# Fitting a nanobody to a DUF3850 domain

How does a binder cover a surface where aromatic rings and a methionine lie among charged side chains? It has to shield the oily groups from water while leaving each charge either solvated or paired. That is the problem posed by this site on a DUF3850 domain-containing protein from Syntrophaceae.

Target sequence: MRHELKTDGDVFQAVLDGRKTYELRFDDRDYKIDDELLLREVKYTGEEMRNGKPLVYTGSAILVRVTHILRGPAYGLMEGWVIMSIIRAVKDSQE

Starting nanobody (VHH): QVQLQESGGGLVQPGGSLRLSCAASGRSIDIYLASWFRQAPGKEREFVAVASRYKGRTFYADSVQGRFTVSRDDAKNTVYLQMNSLKPEDTAVYYCAISVDDRIFDADYYWGQGTQVTVSS

Co-folded model of the target and the binder:
Amino acid sequence: MRHELKTDGDVFQAVLDGRKTYELRFDDRDYKIDDELLLREVKYTGEEMRNGKPLVYTGSAILVRVTHILRGPAYGLMEGWVIMSIIRAVKDSQE
Amino acid sequence: QVQLQESGGGLVQPGGSLRLSCAASGRSIDIYLASWFRQAPGKEREFVAVASRYKGRTFYADSVQGRFTVSRDDAKNTVYLQMNSLKPEDTAVYYCAISVDDRIFDADYYWGQGTQVTVSS
């Protein structure tokens, strides 16, 4: 299954740089191990959009694969929330 | 800049029903997760129910499944919790909580001040 997710620019860069290797989300999409996440970079933050900025995708995206899921409640993670371990899905194809 | 006001709490007998409401105020509110939590005296706050904007999906704690119904009226920025077949163990302060963004792994919930529900003979 592939899920499309909005990703703020600084977070997007952290995933791209290999510094952020997880996703923390409310599991309303029924995430499973081996699912793909298409992280689509957005121009404006959630706060900016609440303050009237439109949804604008920059056109950049990162495809990642879910390799492990920690499901709340646990470790302060609330019920319904998940932490997903992710890896870049394109590393072994054709960079 | 989102303010939440719960209402509809009170004293009710076992087997009774209550409907909680939560009005969100603020300009351009875009509720993503519309949630209810509760806290009984001496206990940690616990999840009760959530209505996600994603495909209108709803989720419930096992202890309330089949008895409680969460709903939302996005035109009025209002969240509801219909509580049926109430039991003494449902006695708690009930908190409305909303999330305003589906990319909120680092965004917090906005919380109401709570409304008391007491189920007692």

Numbering runs sequentially along each chain and follows no antibody scheme. CDR1, CDR2 and CDR3 are the nanobody's binding loops. All structures and binding outcomes here are computer predictions, not measurements.

## 1. Ser28Gln + Arg57Lys

Is the binder predicted to be weaker or stronger with Ser28Gln + Arg57Lys? Stronger, and this becomes the running best.

In CDR1, Ser28 grazes target Arg50, while glutamine also brushes Met49 and Gly52. In CDR2, Arg57 hydrogen-bonds to the backbone of target Asp28, whereas lysine rests against that residue. Binder Ser52 gains contact with target Phe26, and binder Phe59 trades target Asp28 for Gly80. Neither mutation can be credited alone.

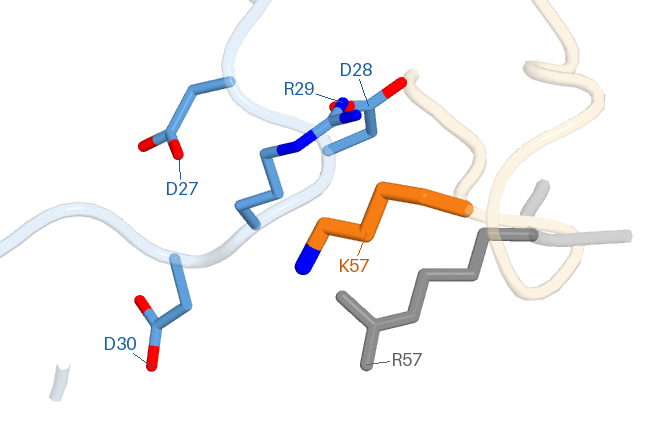
Arg57Lys, with the old side chain gray, the new one orange, and target Asp27, Asp28, Arg29 and Asp30 blue. Here and below, any dashes link polar atoms that lie close in one sampled model; only those that persist from model to model count as bonds in the text.

## 2. Tyr32Lys

Is Tyr32Lys modelled as affinity-enhancing, affinity-reducing or affinity-neutral? Sharply affinity-reducing, so it is dropped.

Tyr32 in CDR1 hydrogen-bonds to target Asp28. Lysine could in principle pair with that carboxylate, yet no reliable complex emerges. A flexible positive side chain is apparently no substitute for the phenol ring.

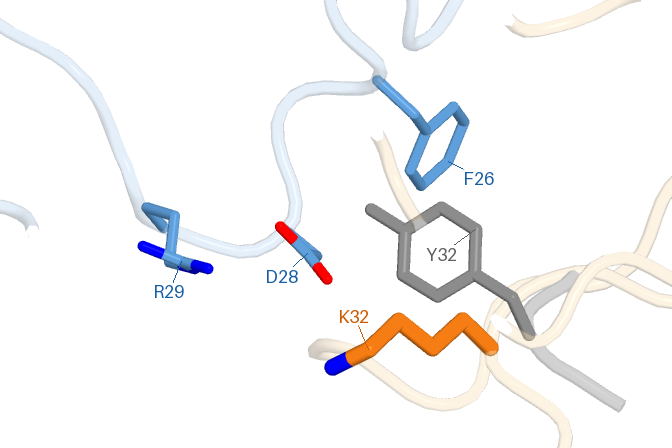
Tyr32Lys beside target Phe26, Asp28 and Arg29.

## 3. Phe59Ile

What is the predicted binding outcome of Phe59Ile? No meaningful shift, and Phe59 stays.

This CDR2 ring lies against target Phe26 and Gly80. Isoleucine keeps only Phe26, and binder Asp106 loses its hydrogen bond to the backbone of target Gly46. Hydrophobic cover for Phe26 may be enough here.

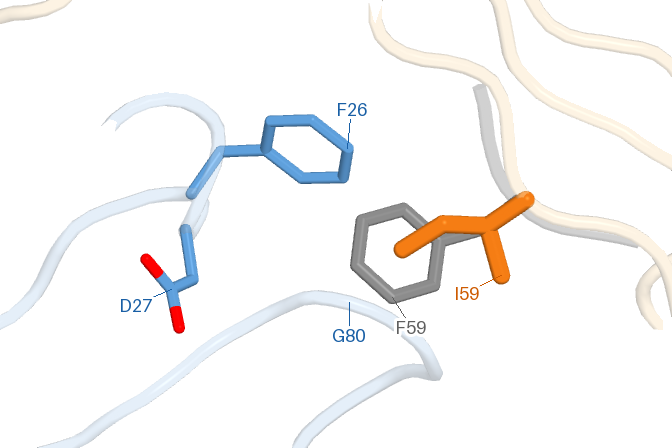
Phe59Ile with target Phe26, Asp27 and Gly80.

## 4. Tyr32Phe

Does Tyr32Phe make computed binding weaker or stronger? Weaker, so tyrosine remains.

The CDR1 ring still touches target Asp28, but without a hydroxyl it loses the hydrogen bond. That suggests the carboxylate needs a polar partner.

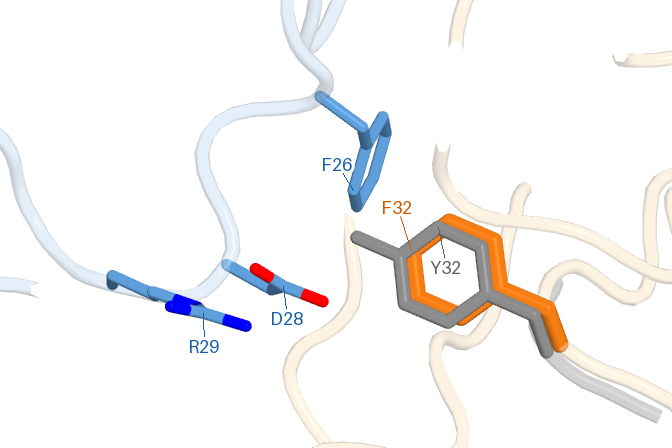
Tyr32Phe near target Phe26, Asp28 and Arg29.

## 5. Arg27Lys

Which affinity category does the prediction give Arg27Lys? Affinity-neutral, leaving the running best unchanged.

Arg27 in CDR1 only skims target Arg50 and Asn51, and lysine skims just Arg50. A swap that preserves charge at the rim probably has little to disturb.

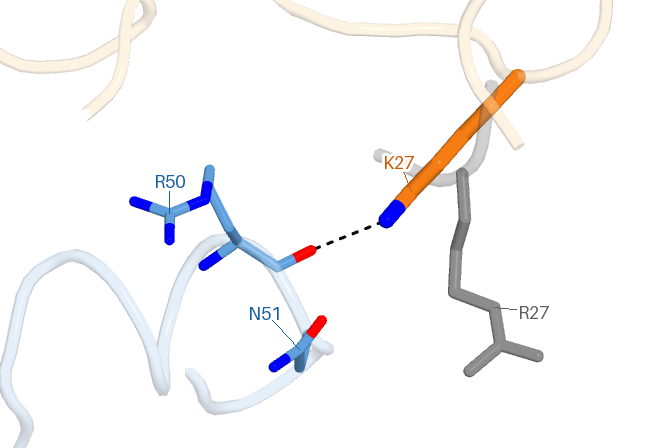
Arg27Lys alongside target Arg50 and Asn51.

## 6. Asp101Ile

What is Asp101Ile expected to do to binding? Reduce it greatly, and it is discarded.

Asp101 in CDR3 makes only glancing contact with target Lys6 and Gly46, yet the isoleucine variant cannot be placed with confidence. The contacts do not explain this. Perhaps aspartate supports the loop's shape.

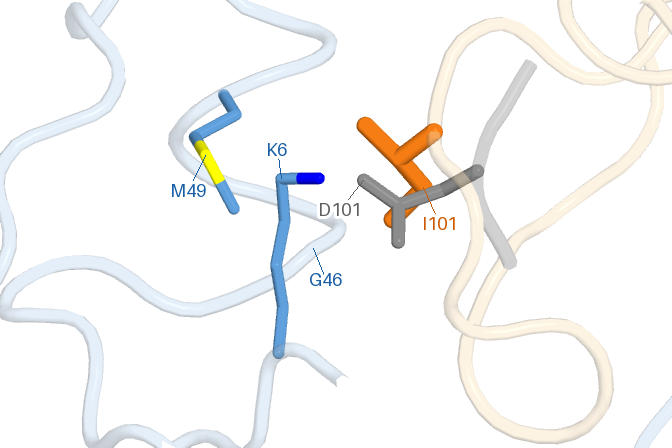
Asp101Ile with target Lys6, Gly46 and Met49.

## 7. Tyr32Gly

Weaker or stronger: the modelled binder with Tyr32Gly? Far weaker, so the running best stands.

Glycine removes the CDR1 ring along with its hydrogen bond to target Asp28, and no dependable binding arrangement is found. Since phenylalanine costs less, both ring and hydroxyl seem to contribute.

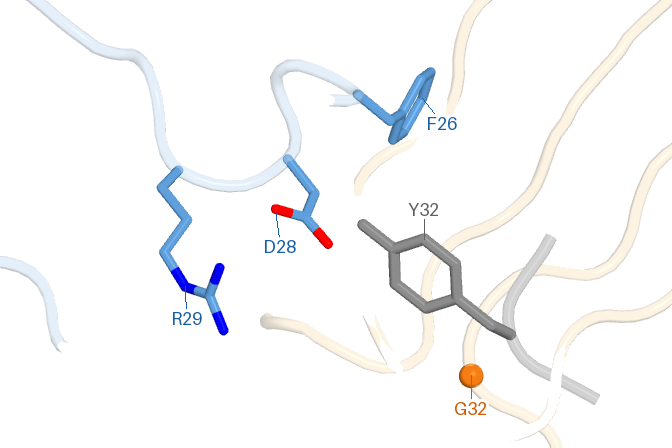
Tyr32Gly next to target Phe26, Asp28 and Arg29.

## 8. Tyr54Phe

Does Tyr54Phe enhance, reduce or preserve predicted affinity? It roughly preserves it, and is not adopted.

Either ring at this CDR2 position lies against target Asp28 and Arg29. Unlike the hydroxyl of binder Tyr32, this one appears dispensable.

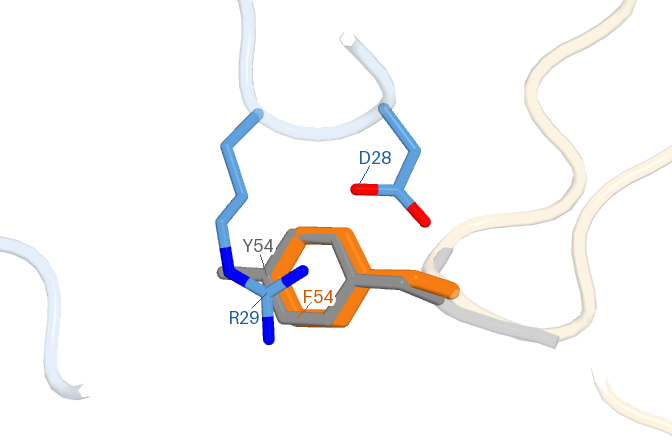
Tyr54Phe beside target Asp28 and Arg29.

## 9. Ala107Tyr

What is the computed effect of Ala107Tyr on binding? No appreciable change, so alanine stays.

Ala107 in CDR3 has no lasting target contact. Tyrosine reaches target Trp81, but binder Asp106 loses both its packing and its hydrogen bond with target Gly46. Gain and loss may cancel.

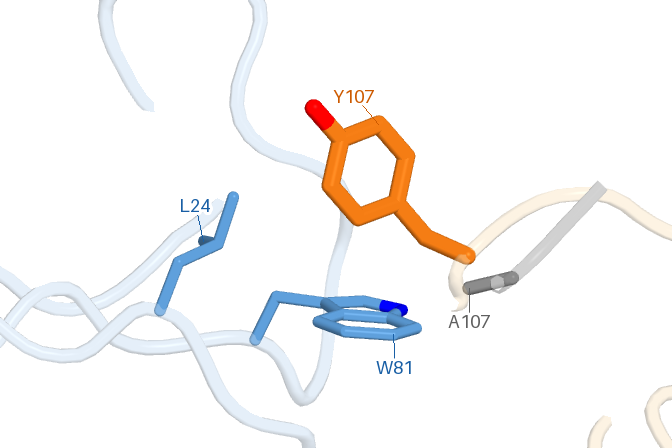
Ala107Tyr with target Leu24 and Trp81.

## 10. Ser52Val + Phe59Tyr

Should we expect weaker or stronger binding from Ser52Val + Phe59Tyr? Much weaker, and neither is kept.

In CDR2, Ser52 fits against target Phe26 and Asp28 and hydrogen-bonds to the latter, while Phe59 covers target Phe26 and Gly80. The double mutant yields no trustworthy complex. Losing serine's hydroxyl could be responsible, but this trial cannot separate the mutations.

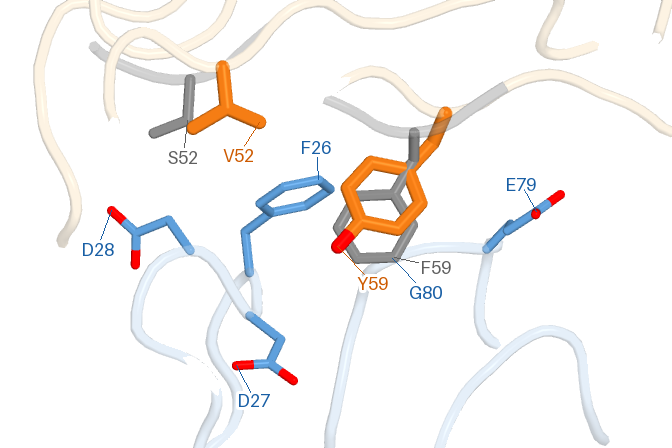
Ser52Val + Phe59Tyr among target Phe26, Asp27, Asp28, Glu79 and Gly80.

## 11. Ser52Thr

How does Ser52Thr classify for modelled affinity? Strongly affinity-reducing, so serine remains.

Threonine retains a hydroxyl that could bond to target Asp28, yet the binder no longer docks convincingly. The likely cause is its extra methyl crowding the space beside target Phe26 and Asp28. Valine, similarly branched, could face the same problem.

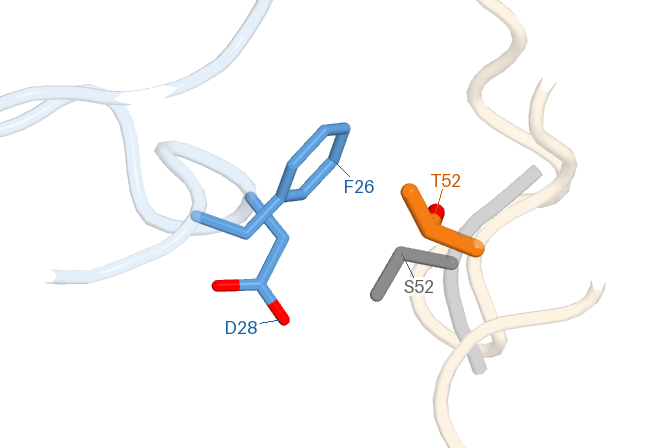
Ser52Thr near target Phe26 and Asp28.

## 12. Asp106Ser

What happens to predicted binding with Asp106Ser? Nothing notable, and the running best holds.

Asp106 in CDR3 touches target Gly46 and hydrogen-bonds to its backbone. Serine contacts target Met78 instead, which suggests that the Gly46 interaction is replaceable.

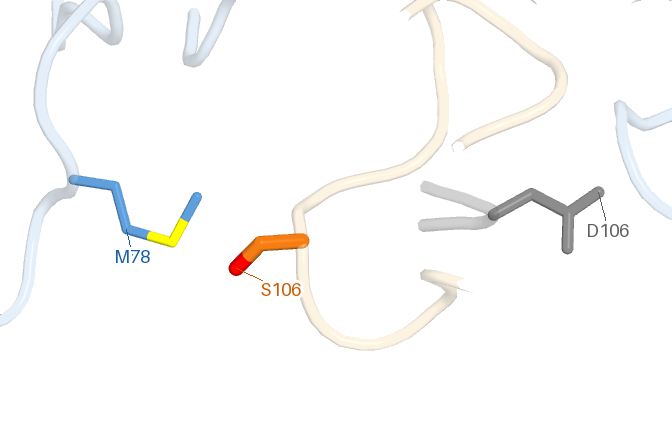
Asp106Ser by target Met78, with the old binder overlaid on the new pose.

## 13. Phe105Gln

Is computed binding weaker or stronger with Phe105Gln? Stronger, and the mutation joins the running best.

Phe105 in CDR3 leans on target Val11, whereas glutamine only brushes Val11 and Asp8. Elsewhere, binder Phe59 gains contact with target Asp27. A polar amide may suit this partly charged edge better, though the contacts alone do not settle why.

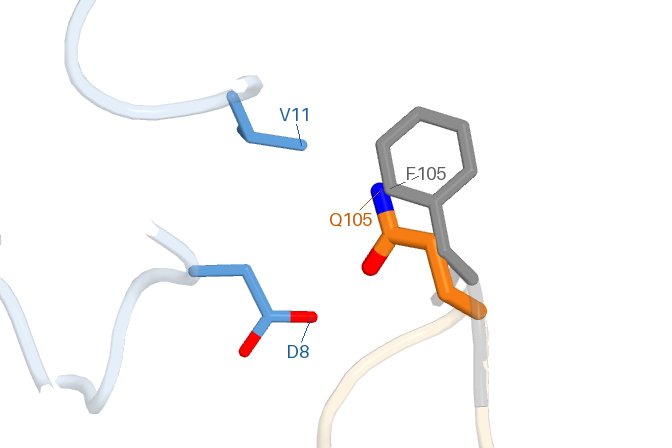
Phe105Gln with target Asp8 and Val11.

## 14. Gln105Phe + Ala107Gly

Is Gln105Phe + Ala107Gly predicted to be affinity-enhancing, affinity-reducing or affinity-neutral? Affinity-reducing, so both are dropped.

These CDR3 positions lose their light contacts, 105 with target Asp8 and Val11, and 107 with target Trp81. Binder Phe59 and Ile104 lose their packing against target Asp27 and Leu24, respectively. Binder Asp106 escapes the like charge of target Asp8, apparently too small a compensation. The result fits the previous trial, but glycine's share is unknown.

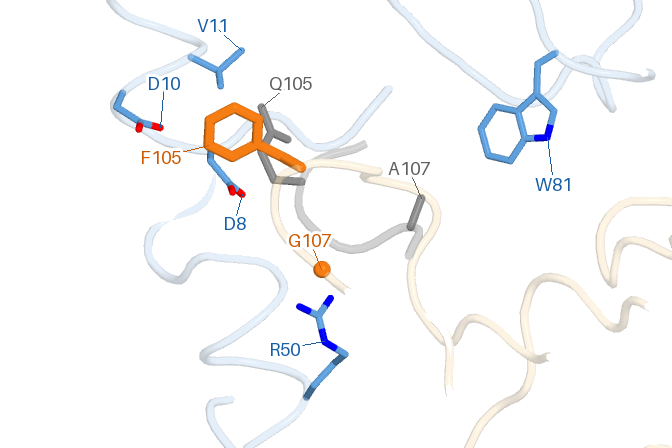
Gln105Phe + Ala107Gly with target Asp8, Asp10, Val11, Arg50 and Trp81.

## 15. Ile104Pro

What is the modelled binding outcome of Ile104Pro? An improvement, which is carried forward.

Ile104 in CDR3 sits against target Leu24 and Trp81. Proline keeps Leu24 and exchanges Trp81 for Arg25. Its ring restricts the backbone and may hold the loop in a shape suited to the site.

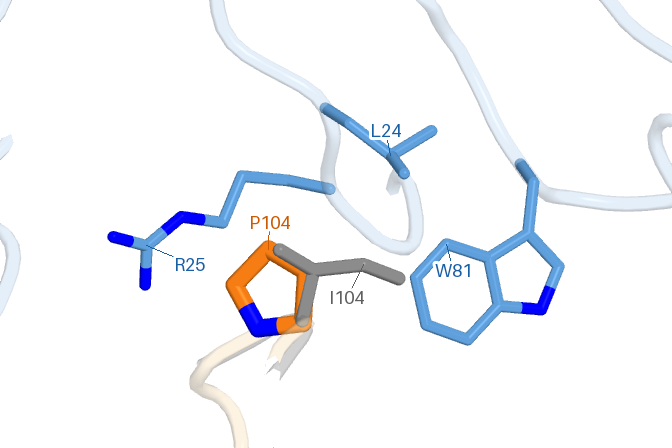
Ile104Pro beside target Leu24, Arg25 and Trp81.

## 16. Asp108Tyr

Weaker or stronger: predicted binding with Asp108Tyr? Stronger, giving a new running best.

Asp108 in CDR3 has no steady partner on the target. Tyrosine settles against target Met78 and Trp81 and hydrogen-bonds to the latter, plausibly suiting an oily patch with a polar indole NH. Binder Phe47 also gains target Met78, and binder Tyr109 gains target Arg50. Binder Asp106 gives up target Gly46 but no longer sits near the negative charge of target Asp8.

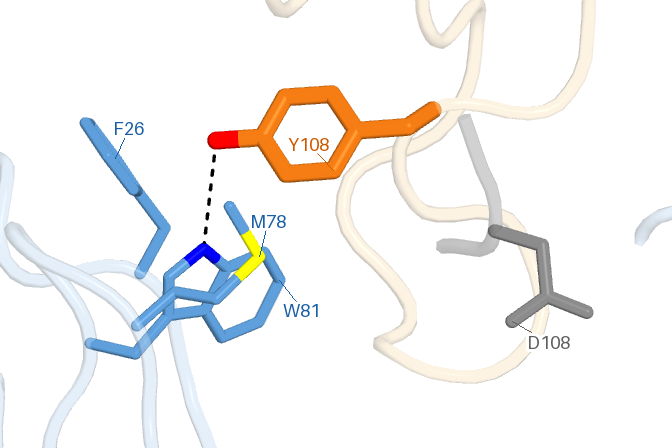
Asp108Tyr with target Phe26, Met78 and Trp81.

## 17. Tyr54Ser

Which category of computed affinity fits Tyr54Ser? Affinity-reducing, so tyrosine is retained.

In CDR2, serine replaces ring packing against target Asp28 and Arg29 with a hydrogen bond to the Asp28 backbone. Binder Ser52 loses its hold on Asp28, and binder Phe59 loses target Asp27. Because phenylalanine is tolerated, the ring appears to matter, perhaps also by positioning its neighbours.

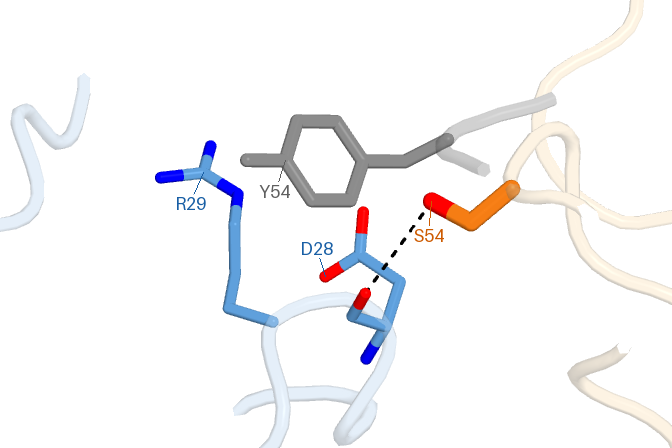
Tyr54Ser near target Asp28 and Arg29.

## Which design is best overall?

The design from trial 16 carries Ser28Gln + Arg57Lys + Ile104Pro + Phe105Gln + Asp108Tyr. It is predicted to bind far better than the start, with a confidently modelled interface.

Its sequence: QVQLQESGGGLVQPGGSLRLSCAASGRQIDIYLASWFRQAPGKEREFVAVASRYKGKTFYADSVQGRFTVSRDDAKNTVYLQMNSLKPEDTAVYYCAISVDDRPQDAYYYWGQGTQVTVSS

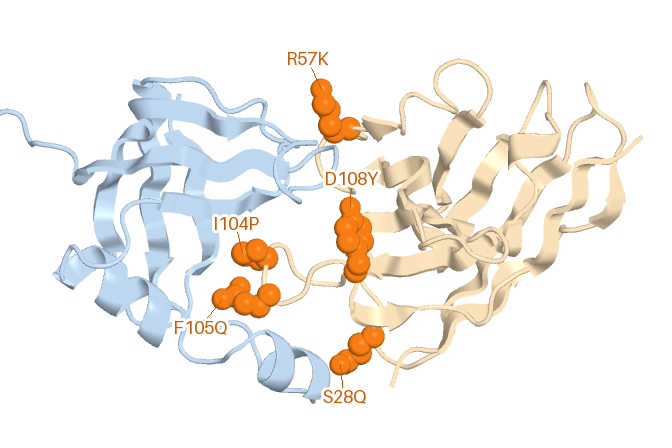
The whole final complex, with the target pale blue, the binder pale orange and side chains that differ from the start as orange spheres.

## What does this target want from a binder?

Around target Phe26, Asp28 and Arg29, the predictions favor rings and well-placed hydroxyls: tyrosine at binder position 32, a small serine at 52, an aromatic at 54 and a hydrophobic side chain at 59.

Over target Met78 and Trp81, they favor tyrosine at binder 108, joining Leu33, Ala107 and framework Phe37 and Phe47. Nearby in CDR3, they prefer proline at 104 and glutamine at 105. Modelled salt bridges link binder Asp102 to target Lys6, Arg25 and Arg29, and binder Arg103 to target Asp8, although no trial tests those two positions.

The predictions argue against removing the ring at binder 32 or 54, losing the hydroxyl at 32, adding a branch at 52, or replacing Asp101 with isoleucine, however lightly that aspartate touches the target.